An antibody Fv against 2,4-dihydroxyhept-2-ene-1,7-dioic acid aldolase

The starting design is a 226-residue antibody Fv that sits with loops from both chains against 2,4-dihydroxyhept-2-ene-1,7-dioic acid aldolase from Pseudomonadales. The structures and every shift in binding described here are computed predictions, unconfirmed by experiment.

Target sequence, possibly a single domain of the protein: MRPRRKPVQPRARRCASKEASLKASPEHGSEFLTLAANTTVVTENPSRLINRLCKHWGHKFPVRHDEREGEIQLGIGHCRLAVVEAGLEVSVAGESAEQLQQLQQVVADHLKRMASDEILDFSWRP

Starting design: VH: QVQLVQSGAEVKKPGASVKVSCKAFGYTFTNYEIHWVRQAPGQGLEWVGWIITNNGNTNYAQKFQGRVTMTRDTSISTAYMELSRLRSDDTAVYYCARNDLIDDADVIWGQGTMVTVSS VL: DIQMTQSPSSVSASVGDRVTIACRASESISSYLNWYQQRPGKAPQLLIYAASELQSGVPSRFSGSGSGTDFTLTINSLQPEDFATYYCQQEFLAPLTFGGGTKLEIK

Computed backbone of the complex, before any changes:
């Protein structure tokens, strides 16, 4: 079962930082501390997941990717994907705890949608 | 309460241009993208392009590249589609539709604008 | 471009019937598939997103299924208000493309 519906959010309020987060690229020069979370996702096809996610979002957002890495600037924060021995390492960063939670939810939901018959497990850690 | 209201019907001659407006109500305009879709009489739906209302970035179907321009005015929550060098086969109802920037749900359509191109 | 092939192009059915409409993508679109209903003279309305998720307010007699390239819209126990044209649309990659439509006529 895949929840397509956004988490219990008023669309504009949940994404209020869409407008503000354009100032908050996760860069070292930002005036804010960046909150981050990471997960290692066991998958047989990490390169395929990188490619499909980056292609899907690349029409709307700045994206850079190859067979081993992907980077996506989502407006509400930053997402990085990398092939690792266990599968796929996924890193997200945002300016606030609320943005970080939204990033975790959105990225996981879309990776699950990209992973046809594969069950992906996400265990987010700082 | 959420709605998109489009400008009225237009009658144009071949070679002219048309500009259709789409005004948003009941939501934060810059949190969404606006798509334009047309439908010729008795025909199916055809995607024309989208505009990201926050930054003005656009993506047009190749068929319309070079003839279509999509813009927006965030101060009045309004998106525009201008189609130039009109031909009779551009006769269609032109719809605007709102879509979420990150997710794919809650698509809302305007009422449509009939554009008739005749000699 | 991802081509969407919809079948049948039209179907006649009676109130109470079960109707199935098929949509096929020329390459995998995962579950990035919407179904729209368009009543005569009206704008399209979203019925189903993400291949199988019912939009709020849509009656439960509508259901969607499929993933990858093959998708199905099912209407159980057809009602008179379901007389309309139905379109599938992929939203995996721009240009966003629609199926050719299926006109559902009441016998």
């Amino acid at each position: 079962m895949r929840p397509r519906r956004k988490p219990v959010q008023p669309r504009a309020r949940r994404c209020a930082s869409k407008e503000a987060s354009l100032k908050a690229s996760p860069e070292h020069g930002s005036e804010f501390l960046t909150l981050a979370a990471n997960t290692t996702v066991v998958t047989e096809n990490p390169s395929r997941l990188i490619n499909r996610l980056c292609k899907h979002w690349g029409h709307k957002f700045p994206v850079r990717h190859d067979e081993r890495e992907g980077e996506i600037q989502l407006g509400i924060g930053h997402c990085r994907l990398a092939v690792v021995e266990a599968g796929l390492e996924v890193s997200v960063a945002g300016e606030s705890a609320e943005q970080l939670q939204q990033l975790q939810q959105v990225v996981a939901d879309h990776l699950k949608r990209m992973a046809s018959d594969e069950i992906l497990d996400f265990s987010w850690r700082p | 309460q959420v709605q998109l209201v489009q400008s009225g019907a237009e009658v144009k001659k071949p070679g002219a241009s048309v500009k259709v407006s789409c005004k948003a109500f009941g939501y934060t305009f810059t949190n969404y993208e606006i798509h334009w879709v047309r439908q010729a009489p008795g025909q199916g739906l055809e995607w024309v392009g989208w505009i990201i209302t926050n930054n003005g970035n656009t993506n047009y179907a190749q068929k319309f590249q070079g003839r279509v321009t999509m813009t927006r005015d965030t101060s009045i929550s309004t998106a525009y589609m201008e189609l130039s060098r009109l031909r009779s086969d551009d006769t269609a109802v032109y719809y605007c539709a709102r879509n979420d920037l990150i997710d794919d749900a809650d698509v809302i359509w305007g009422q449509g604008t009939m554009v008739t191109v005749s000699s | 471009d991802i081509q969407m092939t919809q079948s049948p192009s039209s179907v006649s059915a009676s109130v109470g019937d079960r109707v199935t409409i098929a949509c096929r993508a020329s390459e995998s679109i995962s579950s990035y598939l919407n179904w729209y209903q368009q009543r005569p003279g009206k704008a399209p309305q979203l019925l189903i997103y993400a291949a199988s998720e019912l939009q709020s307010g849509v009656p439960s007699r509508f259901s969607g299924s499929g993933s990858g390239t093959d998708f199905t819209l099912t209407i159980n126990s057809l009602q008179p208000e379901d007389f309309a044209t139905y379109y599938c649309q992929q939203e995996f990659l721009a240009p966003l493309t629609f199926g050719g439509g299926t006109k559902l006529e009441i016998k």

Binder residues carry H: for the heavy chain or L: for the light, while target residues have no prefix. Numbering is sequential along each chain.

The Fv covers a largely helical surface rich in basic residues. H:E33, H:W50 and H:I52 gather around K60, H:I102 reaches a hydrophobic patch formed by W57, F61, I76 and V106, and H:D104 pairs with R113. On the light side, L:Y32 lies against H56, H110, R113 and M114, and L:F92 against R52 and H56.

Round 1 combines H:T30Q and L:Y49F. The threonine has no lasting contact with the target, and the framework tyrosine only grazes R5. The pair is predicted to be tolerated, without gain, so the start remains the working design. The pose shifts, but neither new residue engages the target, suggesting that both positions are peripheral.

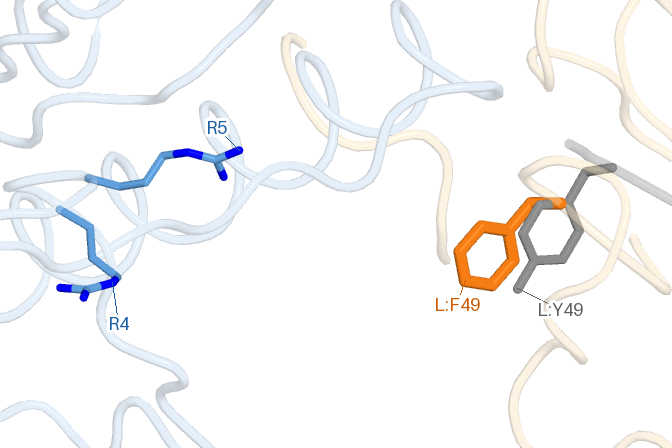
L:Y49F near R4 and R5, with the old side chain gray, the new one orange and target residues blue. These views use one predicted model apiece and draw its polar contacts as dashes; only those that persist from model to model count as bonds in the text.

Round 2 tries L:Y32D with L:E91L. The tyrosine adds a hydrogen bond to H110 to its broad packing, while the glutamate just brushes H56. Predicted affinity is lower, and both edits are dropped. The variant cannot be placed reliably. Losing the aromatic ring is a plausible cause, although the two effects cannot be separated.

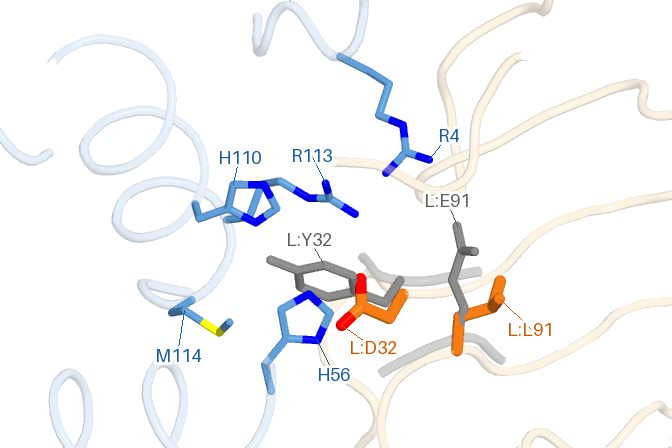
L:Y32D and L:E91L laid onto the earlier pose, with target H56, H110, R113 and M114.

Round 3 makes L:A94P in CDR-L3, where alanine scarcely reaches H59. The edit is predicted to stabilize the complex greatly and enters the working design. The pose shifts, and proline now rests against H59. Its ring probably supplies a compact contact surface while restraining the loop backbone.

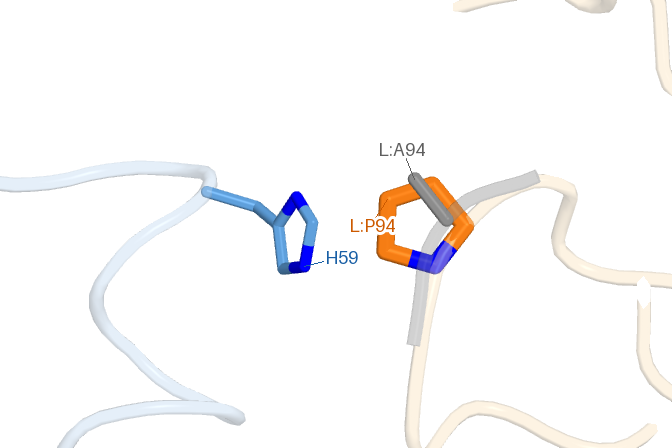
L:A94P beside target H59.

Round 4 replaces that proline on H59 through L:P94Y. This is predicted to be severely damaging, so proline stays. No dependable pose emerges to show why, but tyrosine may be too bulky here and would also release the backbone restraint.

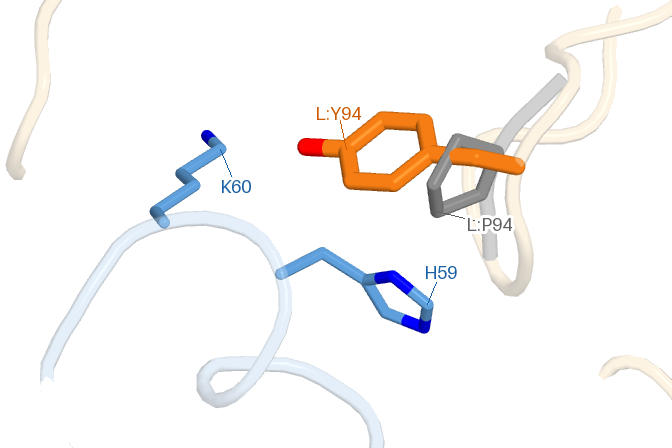
L:P94Y laid onto the earlier pose, with target H59 and K60.

Round 5 pairs H:E33Y with L:E91D. The heavy-chain glutamate packs against K60 and forms a salt bridge with it, while the light-chain one skims H56. Together the edits are expected to enhance affinity, and both are kept. In a shifted pose, H:Y33 lies along K60 and L:D91 lightly touches H56 and R113. H:D104 gains a salt bridge to K60 and a hydrogen bond to H56, and the H:I102 backbone bonds to W57, though L:Y32 loses its bond to H110. The ring may suit the lysine's aliphatic stem while H:D104 takes over its charge, but neither edit can be credited alone.

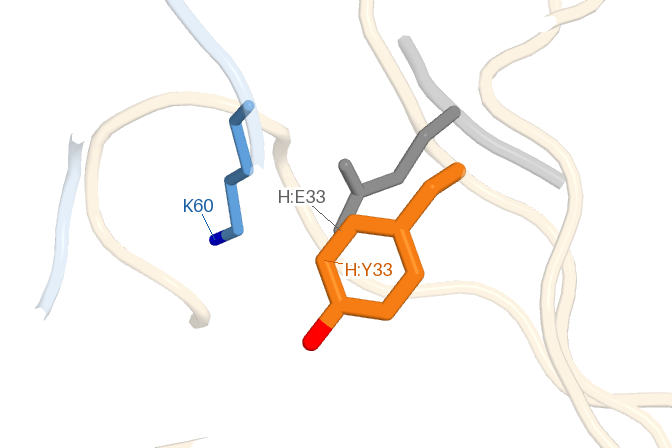
H:E33Y beside target K60.

Round 6 tests L:F92Y. The phenylalanine packs against R52 and H56, with its backbone hydrogen-bonded to H56. Predicted affinity is essentially unchanged, and phenylalanine stays. Tyrosine preserves those contacts, reaches M114 and bonds to the R52 backbone, but L:S28 and L:S30 lose their bonds to R52. The gains and losses seem to cancel.

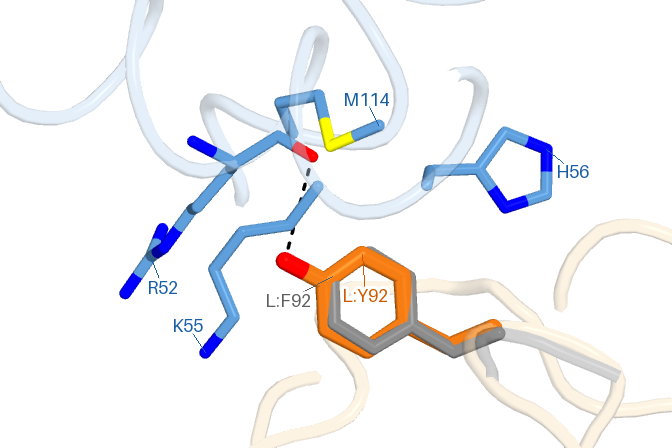
L:F92Y with target R52, K55, H56 and M114.

Round 7 shortens a CDR-H2 side chain that leans on K60, with H:I52V. The edit is predicted to destabilize the complex and is set aside. The pose moves and valine hardly reaches the lysine, so isoleucine's extra carbon appears to provide useful packing.

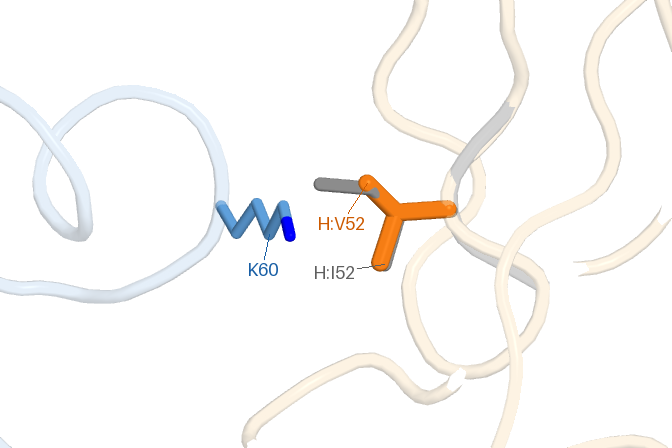
H:I52V beside target K60, with the old binder laid onto the new pose.

Round 8 applies L:F92V to the ring covering R52 and H56. Predicted affinity is much lower, and the working design stands. The backbone bond to H56 survives, but the side-chain packing goes, as do backbone bonds from L:S28 to R52 and from L:S31 to R113. Valine is probably too short to span this surface, and the effect seems to spread into CDR-L1.

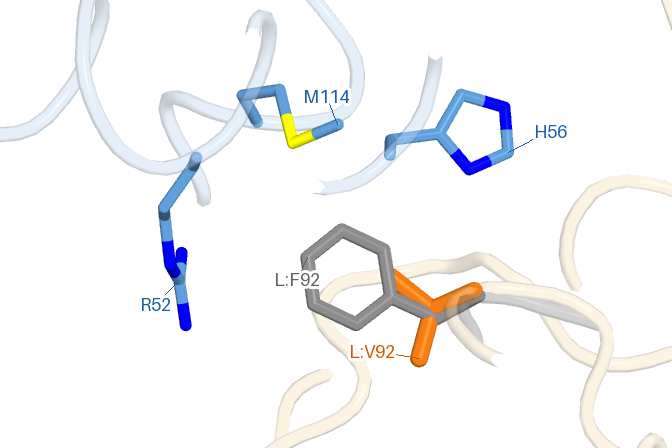
L:F92V with target R52, H56 and M114.

Round 9 introduces L:S28Q at a serine whose backbone bonds to R52. It is expected to reduce affinity and is not kept. That bond persists, and H:D100 gains a salt bridge to R5, but L:S30 comes off M114 and L:S31 loses its backbone bond to R113. The residue's own contacts do not explain the result, though the longer side chain may disturb its loop.

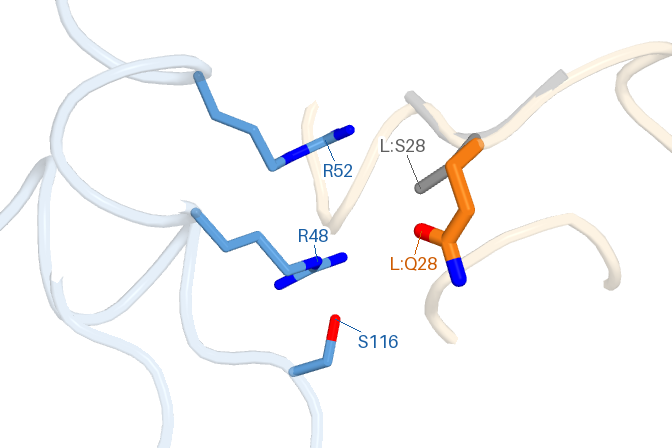
L:S28Q near target R48, R52 and S116.

Round 10 makes H:I102Y in CDR-H3. The isoleucine sits among W57, F61, L74, I76 and V106, with backbone bonds to W57 and H110. The edit is predicted to be advantageous and joins the working design. Tyrosine gives up W57 but retains the other contacts and adds hydrogen bonds to the backbone of G75 and I76. As the pose shifts, H:D104 leaves H56 and K60 for a salt bridge with R113, and L:S30 loses its packing with M114. The likely benefit is a ring that fills the hydrophobic patch while its hydroxyl satisfies the polar backbone alongside.

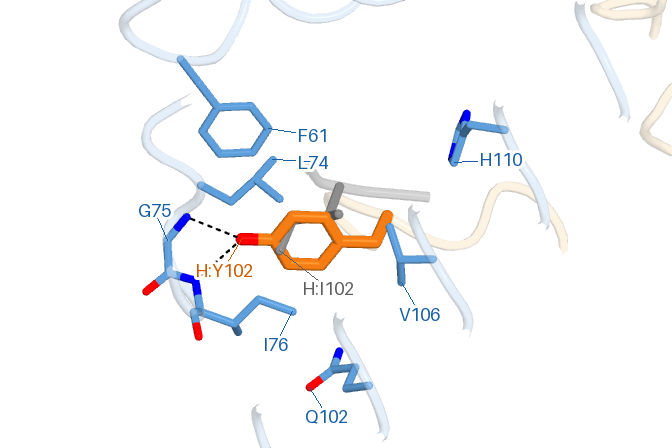
H:I102Y among target F61, L74, G75, I76, V106 and H110.

Round 11 tries L:Y32P. In the working design this tyrosine contacts H56, H110, R113 and M114, and again hydrogen-bonds to H110. Predicted affinity is lower, so tyrosine remains. Proline holds only M114, and the backbone bond from H:L101 to K60 disappears. New contacts between L:S30 and M114 apparently cannot make up for the broad aromatic face.

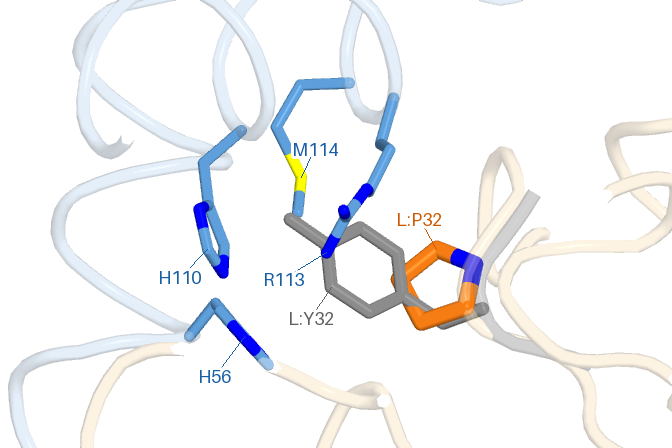
L:Y32P with target H56, H110, R113 and M114.

Round 12 exchanges the ring on R52 and H56 for a flexible chain, through L:F92M. This is predicted to be damaging and is dropped. In a shifted pose, methionine packs against R52 and M114 but holds H56 only by the backbone bond, and L:S28 and L:S30 let go of R52. Its length seems to replace part of what the ring provides, which would explain a milder penalty than valine's.

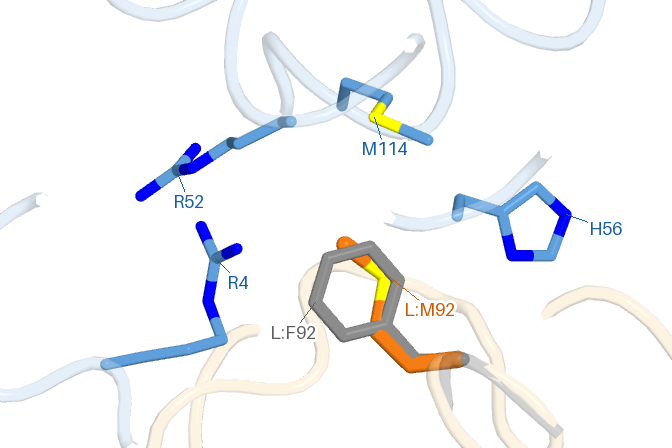
L:F92M with target R52, H56 and M114, the old binder laid onto the new pose.

Round 13 puts L:Y32H at the tyrosine spanning H56, H110, R113 and M114. The edit is expected to reduce affinity, and the working design is unchanged. The pose shifts, with histidine keeping H56 and M114 but missing H110 and R113. Aromatic character alone therefore looks insufficient, and tyrosine's reach and hydroxyl probably matter too.

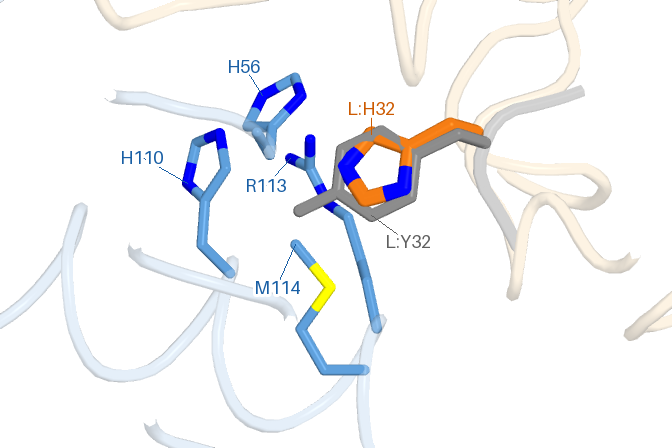
L:Y32H with target H56, H110, R113 and M114.

Round 14 combines H:I52V, at the isoleucine on K60, with H:Y102P, at the tyrosine in the hydrophobic patch. The pair is predicted to destabilize the complex severely and is discarded. There is no trustworthy pose to inspect. Valine was already unfavorable alone, and proline plausibly adds to the cost by emptying much of the patch and bending CDR-H3.

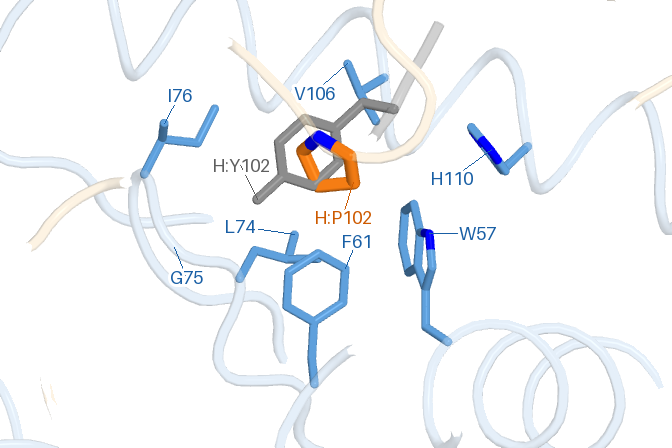
H:Y102P with target W57, F61, L74, G75, I76, V106 and H110.

Round 15 brings together H:Y33I and L:S30I. The tyrosine lies on K60, and the serine hydrogen-bonds to R52. These edits are predicted to be tolerated but bring no advantage, so neither is carried forward. H:I33 still packs against K60, L:I30 meets R52 and M114, and L:S31 gains a bond to R113. Against that, the bonds to R52 from L:S28 and L:S30 go, as does the packing of L:Y32 on H110 and L:A50 on R113. It looks like an even trade.

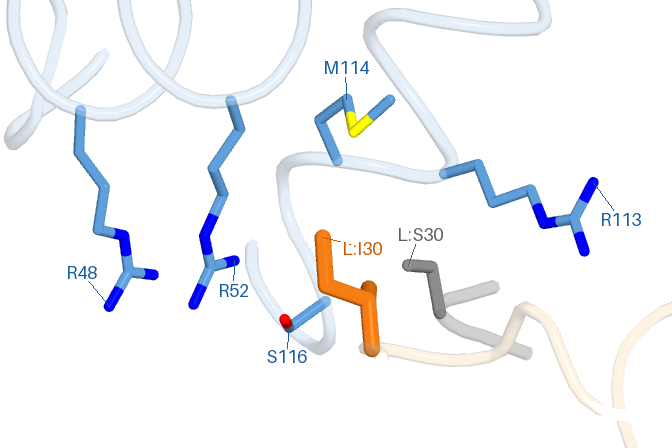
L:S30I near target R48, R52, R113, M114 and S116.

Round 16 makes L:F92A, putting a methyl group where the ring meets R52 and H56. Predicted affinity is far lower, and phenylalanine is retained. Alanine keeps only the backbone bond to H56, while L:S28 and L:S30 lose their bonds to R52. As with valine, the missing side-chain packing is the likely cause.

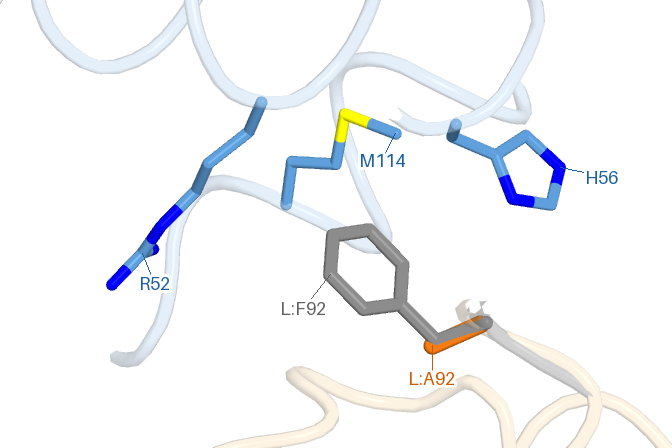
L:F92A with target R52, H56 and M114.

Round 17 pairs H:Y33R, at the ring on K60, with L:F92S, at the ring on R52 and H56. The combination is expected to reduce affinity sharply and is not adopted. Arginine packs against K60 but brings like charges close, and serine keeps only the backbone bond to H56. H:D104 switches from R113 to H56 and K60, the H:D103 backbone picks up R113, and L:S28 and L:S30 release R52. Repulsion may contribute, but the other small residues tried in place of L:F92 suggest that serine could account for much of the loss.

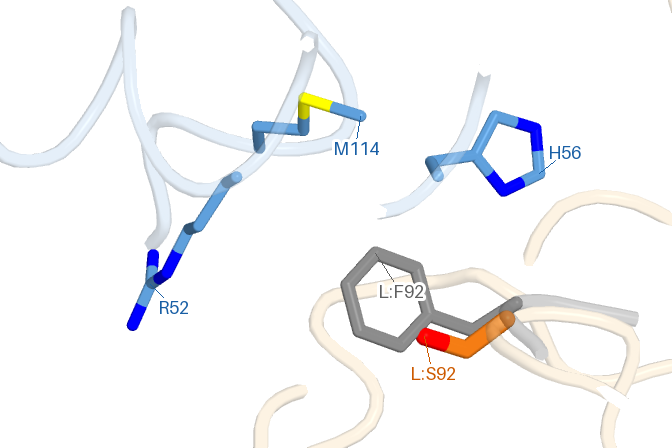
L:F92S with target R52, H56 and M114.

The best design overall is the working design from round 10, carrying H:E33Y, H:I102Y, L:E91D and L:A94P. Its predicted affinity is much higher than that of the start. Its interface is modelled with confidence and includes a salt bridge from L:D91 to R113 and a hydrogen bond from framework L:S67 to S116.

Final design: VH: QVQLVQSGAEVKKPGASVKVSCKAFGYTFTNYYIHWVRQAPGQGLEWVGWIITNNGNTNYAQKFQGRVTMTRDTSISTAYMELSRLRSDDTAVYYCARNDLYDDADVIWGQGTMVTVSS VL: DIQMTQSPSSVSASVGDRVTIACRASESISSYLNWYQQRPGKAPQLLIYAASELQSGVPSRFSGSGSGTDFTLTINSLQPEDFATYYCQQDFLPPLTFGGGTKLEIK

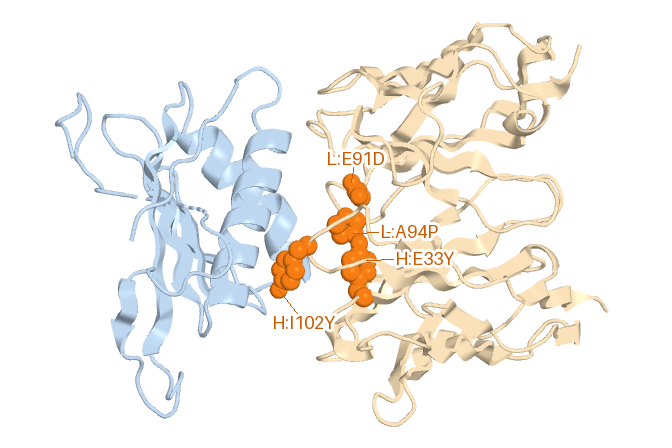
The whole final complex, with the target pale blue, the binder pale orange and side chains that differ from the start as orange spheres.

Against this target, the predictions favor an interface carried by aromatic side chains. H:102 does best with tyrosine, which covers F61, L74, I76 and V106 and bonds to the adjacent backbone. L:32 favors tyrosine across H56, H110, R113 and M114, and L:92 favors phenylalanine or tyrosine over R52 and H56. Proline is preferred at L:94, against H59. Around K60, the models favor isoleucine at H:52 and uncharged packing at H:33, although the latter was only varied alongside other edits. Aspartates at H:104 and L:91 complement R113.

The predictions argue against smaller or nonaromatic residues at L:32 and L:92, valine at H:52, tyrosine at L:94 and glutamine at L:28. On the weaker evidence of paired edits, they also discourage proline at H:102 and a positive charge beside K60. Added contacts are best weighed against what neighboring residues lose, especially the hold of CDR-L1 on R52 and R113.